# Tuning a nanobody against a hemin receptor

Our target is a hemin receptor from Malacalcyonacea, or possibly one domain of it: MACKQEASVVRVDGFPSERPETQEKMSDGDKLTQHVENVVRTWALVKKDLVGNGIVFYMRLFSENPEVKSLFSFASSMNTEEVQHDNPGLRRQAKTLMSMIDYAIRCLGNLKDLVPKLKTLGKRHFVKYNVKPEHFKAVGAALLWTLKEGLGEIFTRDVDAAWTAIFRILADVMIEGGKEGLAEIKSRSTGNE

Our starting binder is this nanobody: QVQLVESVGGLVQPGDSLRLSCAASGPTYAIRAMAWFRQVPGKEREFVSHISRSGRTGYADSVEGRFTISRDSAKRTVYLQMNTLAPEDTAAYYCAALVRGPTTKITADTFNSWGQGTLVTVSS

The predicted pose of the binder on its target:
């Protein structure tokens, strides 16, 4: 699904930052623009094997974090010591994840559309799938490892910094949406009983 | 880090068969392709056969029809079945894995994990 803004422009103006100062945001904004450019450029290479790289990501995530497998119905019986590239559930999950990442990257230049969608996705993950904020650390580590392997020499220090920064921003938006969703449910439960 | 260990090769007669295996360890889910290369002393390593992550295979013209590559993904092992061996097949055989980088080229330069090699000798 294409972002509704001009697809040929990949700039992130006004994207939320952990630094609240306007002048530092403009300096951080220039750095953020460079991060977005590095992410878009390298993602184009990764998406040549979208499902394959998604499978590598999940296999890495599960092998390093076995407890995370319980969050995925298809994965509870998986043997992570075996190559699982033909596993239909894993292939479907990998395609779904990597397609969502692709969507987010294509929409980095349209924050007004992206942020609400990420918050909704975060809410669903926390409320429906019992995802917690600490799970994003494991996801980030597995993602960066997967990118490093898939990009090889192209995964420079600058590319690493770019993906780390962009992932942090997207994850923070999702986590905020997730916490809002849990708070909404808790408020309704308290009000009913 | 992916590590590769080949089986012991051997000395055989012309027309004999031999099966080599290559056991992979480490984050083997990151392997994009596995291949066999061979080398006669003083010459460049020569491509023999490969198997991609999806199971697609390819062969050098000199071995097609005689050699078969296969993979037991449950055991992380790749095999090279060598039939109708001839003296020109005498070489050190190397297992290799393509793990890093975006390239899909199947050349010795693109593979980034290698076994130690095993000698196959076909008597003349």
């Amino acid at each position: 699904m294409a972002c509704k803004q001009e697809a040929s422009v990949v700039r992130v103006d006004g994207f939320p930052s952990e630094r609240p100062e306007t002048q530092e945001k403009m300096s951080d904004g220039d750095k953020l623009t460079q991060h977005v450019e590095n992410v878009v450029r390298t993602w184009a290479l990764v998406k040549k094997d979208l499902v394959g790289n998604g499978i590598v990501f999940y296999m890495r995530l599960f092998s390093e974090n076995p407890e995370v497998k319980s969050l995925f119905s298809f994965a509870s019986s998986m043997n992570t010591e075996e190559v699982q590239h033909d596993n239909p559930g894993l292939r479907r999950q990998a395609k779904t994840l990597m397609s969502m990442i692709d969507y987010a990257i294509r929409c980095l230049g349209n924050l007004k559309d992206l942020v609400p969608k990420l918050k909704t996705l975060g809410k669903r993950h926390f409320v429906k799938y019992n995802v917690k904020p600490e799970h994003f650390k494991a996801v980030g580590a597995a993602l960066l490892w997967t990118l490093k392997e898939g990009l090889g020499e192209i995964f420079t220090r600058d590319v690493d910094a770019a993906w780390t920064a962009i992932f942090r921003i997207l994850a923070d938006v999702m986590i905020e949406g997730g916490k809002e969703g849990l708070a909404e449910i808790k408020s309704r439960s308290t009000g009913n009983e | 880090q992916v590590q590769l260990v080949e089986s012991v090769g051997g000395l055989v007669q012309p027309g004999d068969s031999l099966r080599l295996s290559c056991a992979a360890s480490g984050p083997t889910y990151a392997i994009r392709a596995m291949a066999w290369f061979r080398q006669v002393p003083g010459k460049e390593r020569e491509f023999v056969s490969h198997i991609s992550r999806s199971g697609r295979t390819g062969y050098a013209d000199s071995v097609e029809g005689r050699f078969t590559i296969s993979r037991d993904s449950a055991k992380r092992t790749v095999y090279l079945q060598m039939n109708t061996l001839a003296p020109e097949d005498t070489a050190a055989y190397y297992c290799a894995a393509l793990v890093r980088g975006p390239t899909t080229k199947i050349t010795a330069d693109t593979f980034n994990s290698w076994g130690q090699g095993t000698l196959v000798t076909v008597s003349s």

Let's look at the site, numbering each chain sequentially rather than by an antibody scheme. The binder's CDR1 loop lies against a helical surface that includes target Val56, Met59, Arg60 and Trp145. CDR2 reaches target Asp49 and His85, CDR3 runs along the stretch from target Glu149 to Ile154, and the framework meets a target loop at Glu81 and Glu82.

Nothing here is measured in a lab: the structures and the effect of each mutation are all computed. We compare every mutant with the baseline, the best design so far.

## Tyr29Thr

We begin in CDR1 with Tyr29Thr, and predicted binding is greatly reduced. The binder's tyrosine rests against target Val56, Met59, Arg60 and Trp145 and hydrogen-bonds to Ser63. With threonine, the nanobody cannot be placed reliably, perhaps because so short a side chain cannot span that patch.

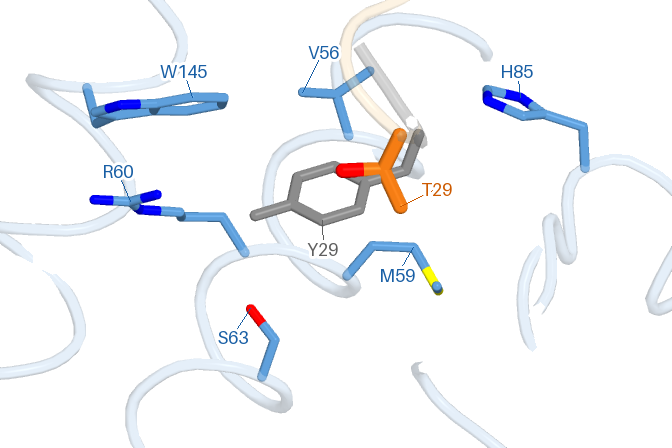
Tyr29Thr is overlaid on the earlier pose, with the old side chain gray, the new one orange, and target residues including Met59, Arg60 and Trp145 blue. These views use one predicted model apiece and draw its polar contacts as dashes; the text counts only contacts that most of the models share.

## Asn112Gln

Asn112Gln, in CDR3, underperforms in silico. Neither amide keeps a lasting contact with the target, yet the pose shifts. Binder Arg32 and Arg53 gain contacts, while Pro27 leaves target Trp145 and Tyr29 loses target Arg60 and Ser63. The cost seems indirect, and we keep the starting design.

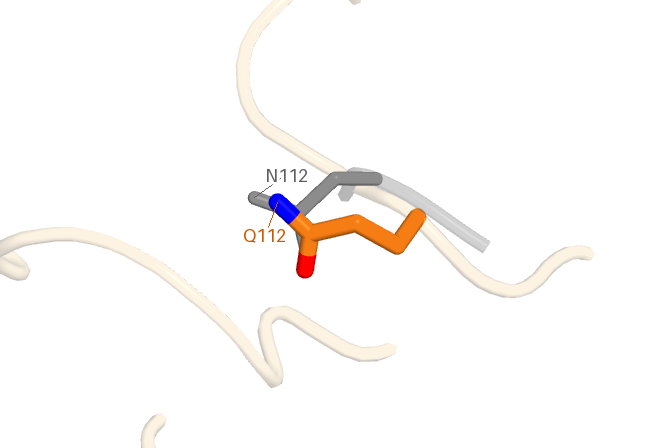
Asn112Gln is shown with no target residue near enough to draw.

## Arg53Trp/Val99Thr/Pro102Val

The combination Arg53Trp/Val99Thr/Pro102Val is predicted to be beneficial and becomes the baseline. In CDR2, arginine forms a salt bridge with target Asp49 and a hydrogen bond to His85; tryptophan instead lays its ring against target Gly52, Ile55 and His85. Binder Arg32 takes over the salt bridge.

In CDR3, Val99 only grazes target Glu149, whereas the similarly sized threonine brings a hydroxyl and hydrogen-bonds to it. Val102 keeps proline's contact with target Leu151 and trades Ile154 for Leu45. Elsewhere, binder Tyr29 leaves target Val56 and moves its hydrogen bond from Ser63 to Arg60, and binder Gly101 loses a backbone bond to Glu149. With all this changing together, we cannot credit any single mutation.

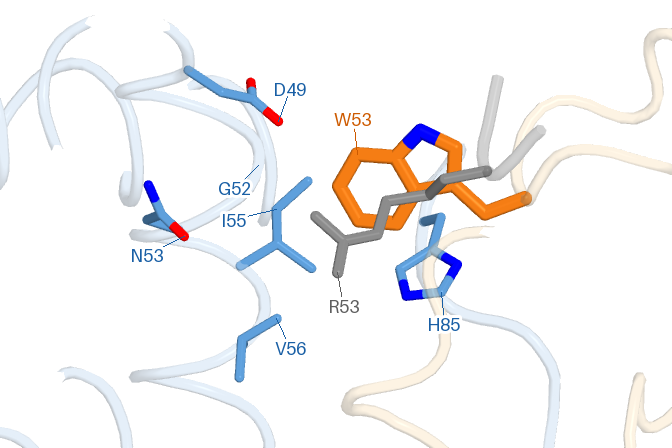
Arg53Trp is shown among target residues including Asp49, Gly52, Ile55 and His85.

## Tyr29Trp

With Tyr29Trp, the design underperforms badly in silico. The baseline tyrosine sits against target Met59, Arg60, Ser63 and Trp145, while the mutant has no dependable pose. An aromatic ring is apparently not enough: tryptophan may be too bulky, or unable to reproduce the hydrogen bond to Arg60.

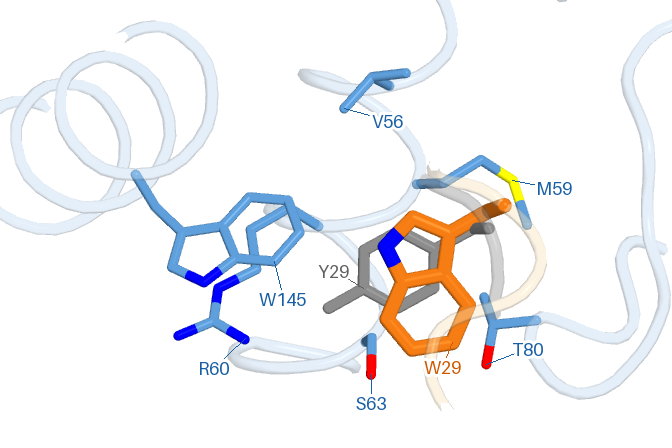
Tyr29Trp appears beside target Met59, Arg60, Ser63 and Trp145.

## Arg32Asn

Arg32Asn, also in CDR1, is predicted to be strongly deleterious. The arginine pairs with target Asp49 and hydrogen-bonds to target Asn53. Asparagine has neither its charge nor its reach, which may be why no convincing complex emerges.

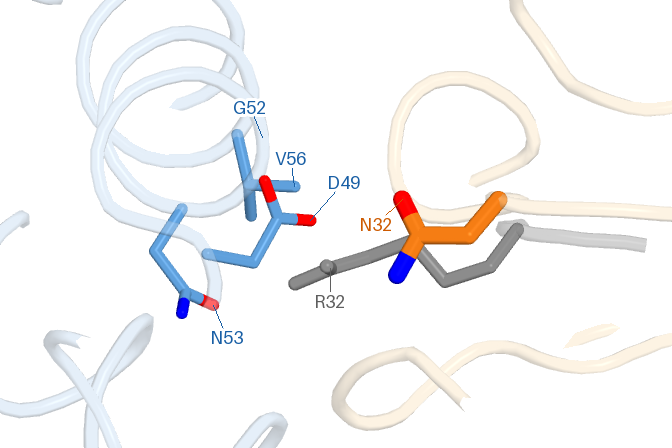
Arg32Asn is drawn with target Asp49, Gly52, Asn53 and Val56.

## Val102Asn

Back in CDR3, Val102Asn sharply reduces predicted binding. Valine nestles against target Leu45 and Leu151, and with asparagine the binder's placement becomes uncertain. A polar amide probably suits these leucines less well than nonpolar valine or proline does.

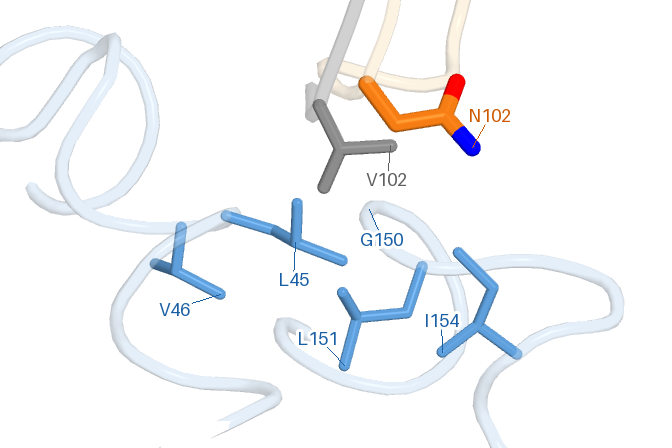
Val102Asn is shown near target Leu45, Leu151 and Ile154.

## Gly101Ile

Next door, Gly101Ile outperforms the baseline in silico, and we carry it forward. Glycine offers only a backbone hydrogen bond to target Gly150. Isoleucine keeps that bond and also presses against target Val46, Asn53 and Gly150. Binder Val102 loses its contacts with the target leucines, but filling the space beside position 101 plausibly more than compensates.

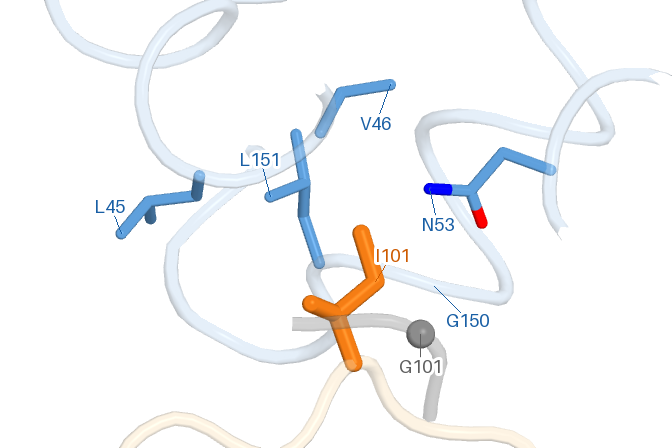
Gly101Ile appears with target Val46, Asn53 and Gly150.

## Arg32Phe

For Arg32Phe, predicted binding is much reduced. The new ring touches target Gly52 and Val56, but arginine's hydrogen bond to target Asn53 disappears, as does binder Ile101's contact with that residue. Taken with the asparagine mutant, this suggests that position 32 needs both length and a polar, perhaps charged, tip.

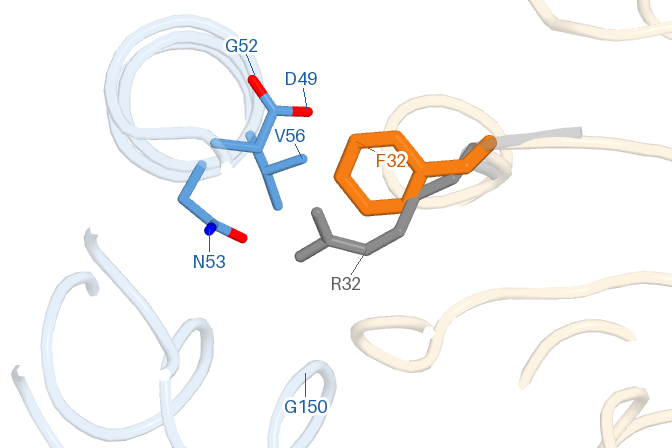
Arg32Phe is drawn beside target Asp49, Gly52, Asn53 and Val56.

## Ala30Phe

Ala30Phe, in CDR1, is predicted to be deleterious. Alanine lies against target Trp145. Phenylalanine does too, and also reaches target Glu149, but binder Pro27 loses its own contact with Trp145. The larger group may crowd a loop that already fits.

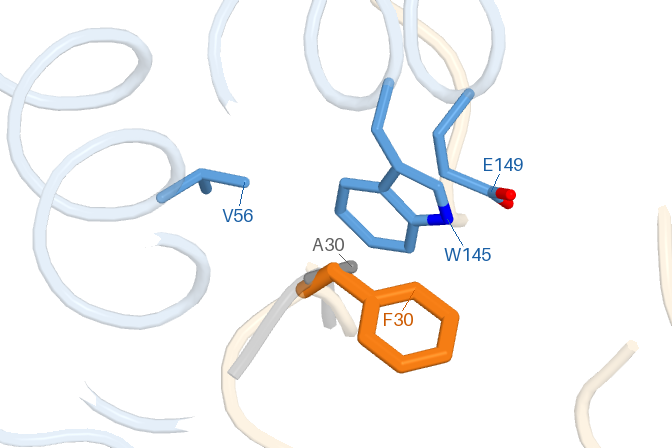
Ala30Phe is shown with target Val56, Trp145 and Glu149.

## Leu98Thr

With Leu98Thr, in CDR3, predicted binding is improved, giving us a new baseline. Neither residue consistently touches the target. Binder Trp53 gains a contact with target Val83, while Thr99 loses its packing against target Glu149 and Arg100 loses its salt bridge to it. These contacts do not clearly explain the gain.

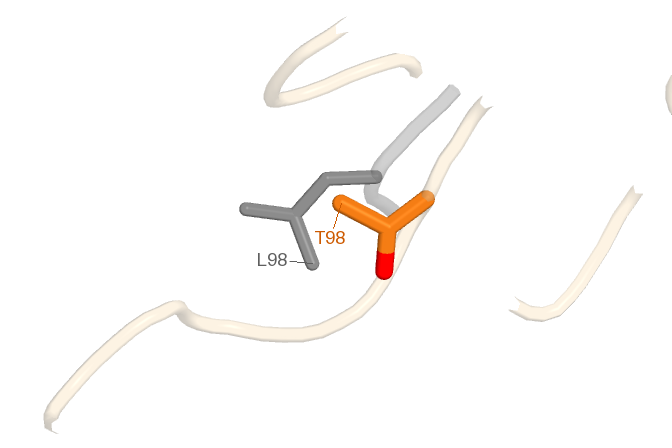
Leu98Thr appears with no target residue within drawing range.

## Thr28Tyr/Trp53Leu/Ile101Val

The mutant Thr28Tyr/Trp53Leu/Ile101Val underperforms in silico by a wide margin. In CDR1, Thr28 only brushes target Val83, whereas tyrosine meets target Glu81 and Glu82 and hydrogen-bonds to the backbone of Thr80. Leucine at binder position 53 keeps target His85 but gives up Val83. Valine at 101 holds on to target Gly150 but not Val46 or Asn53. The smaller side chains may cost more than the tyrosine adds, though we cannot separate their effects.

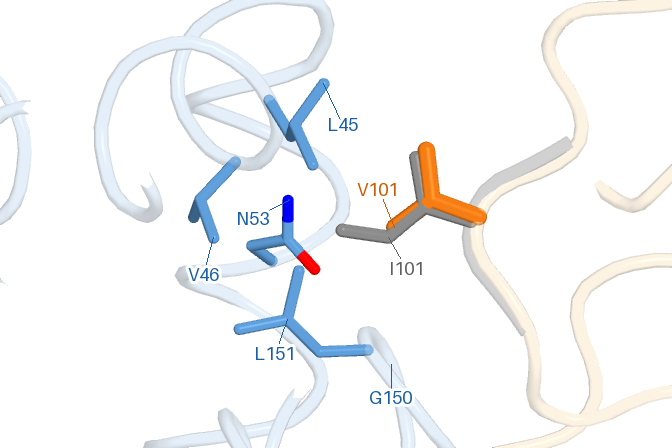
Ile101Val is drawn with target Val46, Asn53 and Gly150.

## Thr110Ser

Thr110Ser leaves predicted binding essentially unchanged. This CDR3 position has no persistent target contact with either side chain, so the missing methyl presumably matters little. We keep threonine.

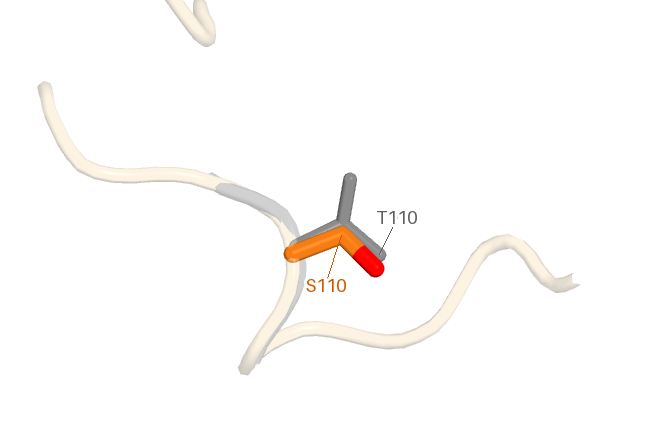
Thr110Ser is shown without target residues, as none lies close enough.

## Thr57Ile

In CDR2, Thr57Ile is predicted to be neutral. Neither the polar threonine nor the nonpolar isoleucine steadily engages the target, and the baseline stands.

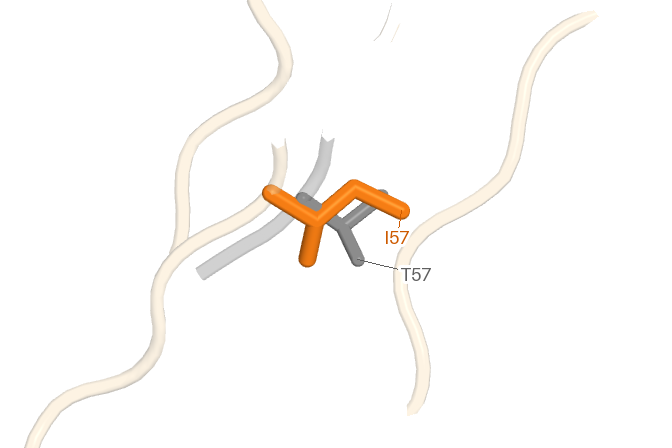
Thr57Ile appears with no target residue close enough to include.

## Tyr29Phe/Trp53Ile/Ile101Pro

Together, Tyr29Phe/Trp53Ile/Ile101Pro reduce predicted binding severely. We have no trustworthy pose, so we reason from the baseline. Phenylalanine lacks the hydroxyl that likely bonds to target Arg60. Isoleucine offers target Val83 and His85 less surface than tryptophan. Proline constrains the backbone and has no amide hydrogen, which could disturb the pairing with target Gly150. Any of these might be responsible.

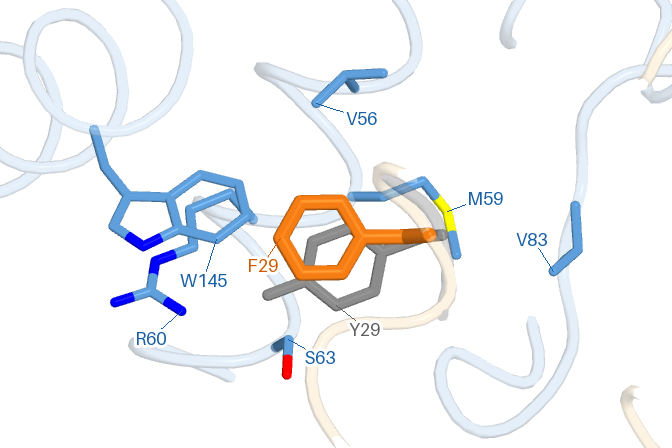
Tyr29Phe is overlaid on the earlier pose beside target Met59, Arg60, Ser63 and Trp145.

## Thr28Asp/Tyr29Arg/Thr99Val

Thr28Asp/Tyr29Arg/Thr99Val is predicted to be highly deleterious, and its pose is unresolved. Aspartate would bring negative charge near the target's acidic loop around Glu82, arginine would put positive charge beside target Arg60, and valine lacks a hydroxyl to offer target Glu149. Each is a plausible cause, but this mutant isolates none.

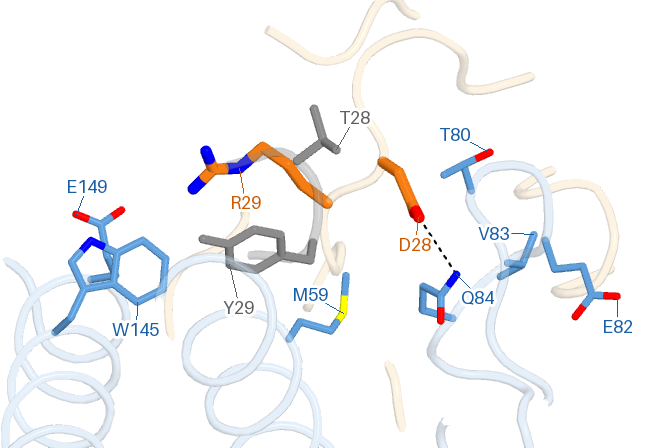
Tyr29Arg and Thr28Asp are shown with target residues including Met59, Glu82, Val83 and Trp145.

## Arg53Trp/Leu98Thr/Val99Thr/Gly101Ile/Pro102Val

Our best design carries Arg53Trp/Leu98Thr/Val99Thr/Gly101Ile/Pro102Val. It far outperforms the starting nanobody in silico, and its interface is predicted with confidence.

Here is its sequence: QVQLVESVGGLVQPGDSLRLSCAASGPTYAIRAMAWFRQVPGKEREFVSHISWSGRTGYADSVEGRFTISRDSAKRTVYLQMNTLAPEDTAAYYCAATTRIVTTKITADTFNSWGQGTLVTVSS

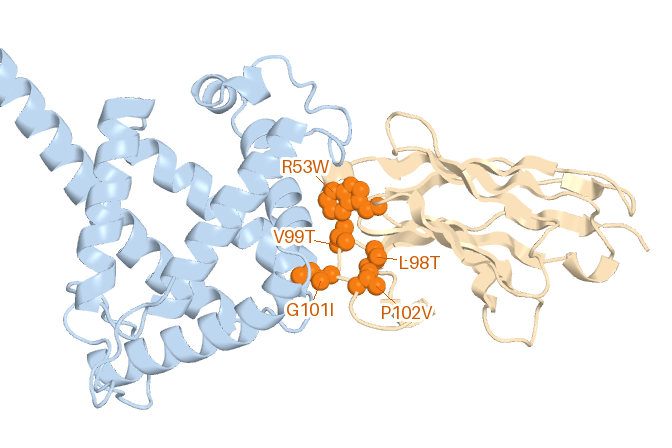
The whole final complex shows the target in pale blue and the binder in pale orange, with side chains that differ from the start as orange spheres.

So what does this target want? In CDR1, the predictions favor tyrosine at 29, covering target Met59, Arg60, Ser63 and Trp145. They favor small alanine at 30, sharing Trp145 with binder Pro27, and long, polar arginine at 32, reaching target Asn53.

In CDR3, they favor isoleucine at 101, which fills space by target Val46 and Asn53 while keeping the backbone bond to Gly150. They also prefer a nonpolar residue at 102 and, for unclear reasons, threonine at 98. Binder Trp53, against target Val83 and His85, and Thr99, bonded to target Glu149, belong to the favored design, though neither is tested alone. Binder Lys75, Arg76, Arg100 and Thr103 complete the modelled interface, and their alternatives are unexplored.

The predictions argue against replacing binder Tyr29 or Arg32, putting a bulky ring at 30, or placing a polar amide at 102. Even positions without steady contacts deserve care: the mutations at 57 and 110 look neutral, but lengthening Asn112 shifts the pose and reduces predicted binding.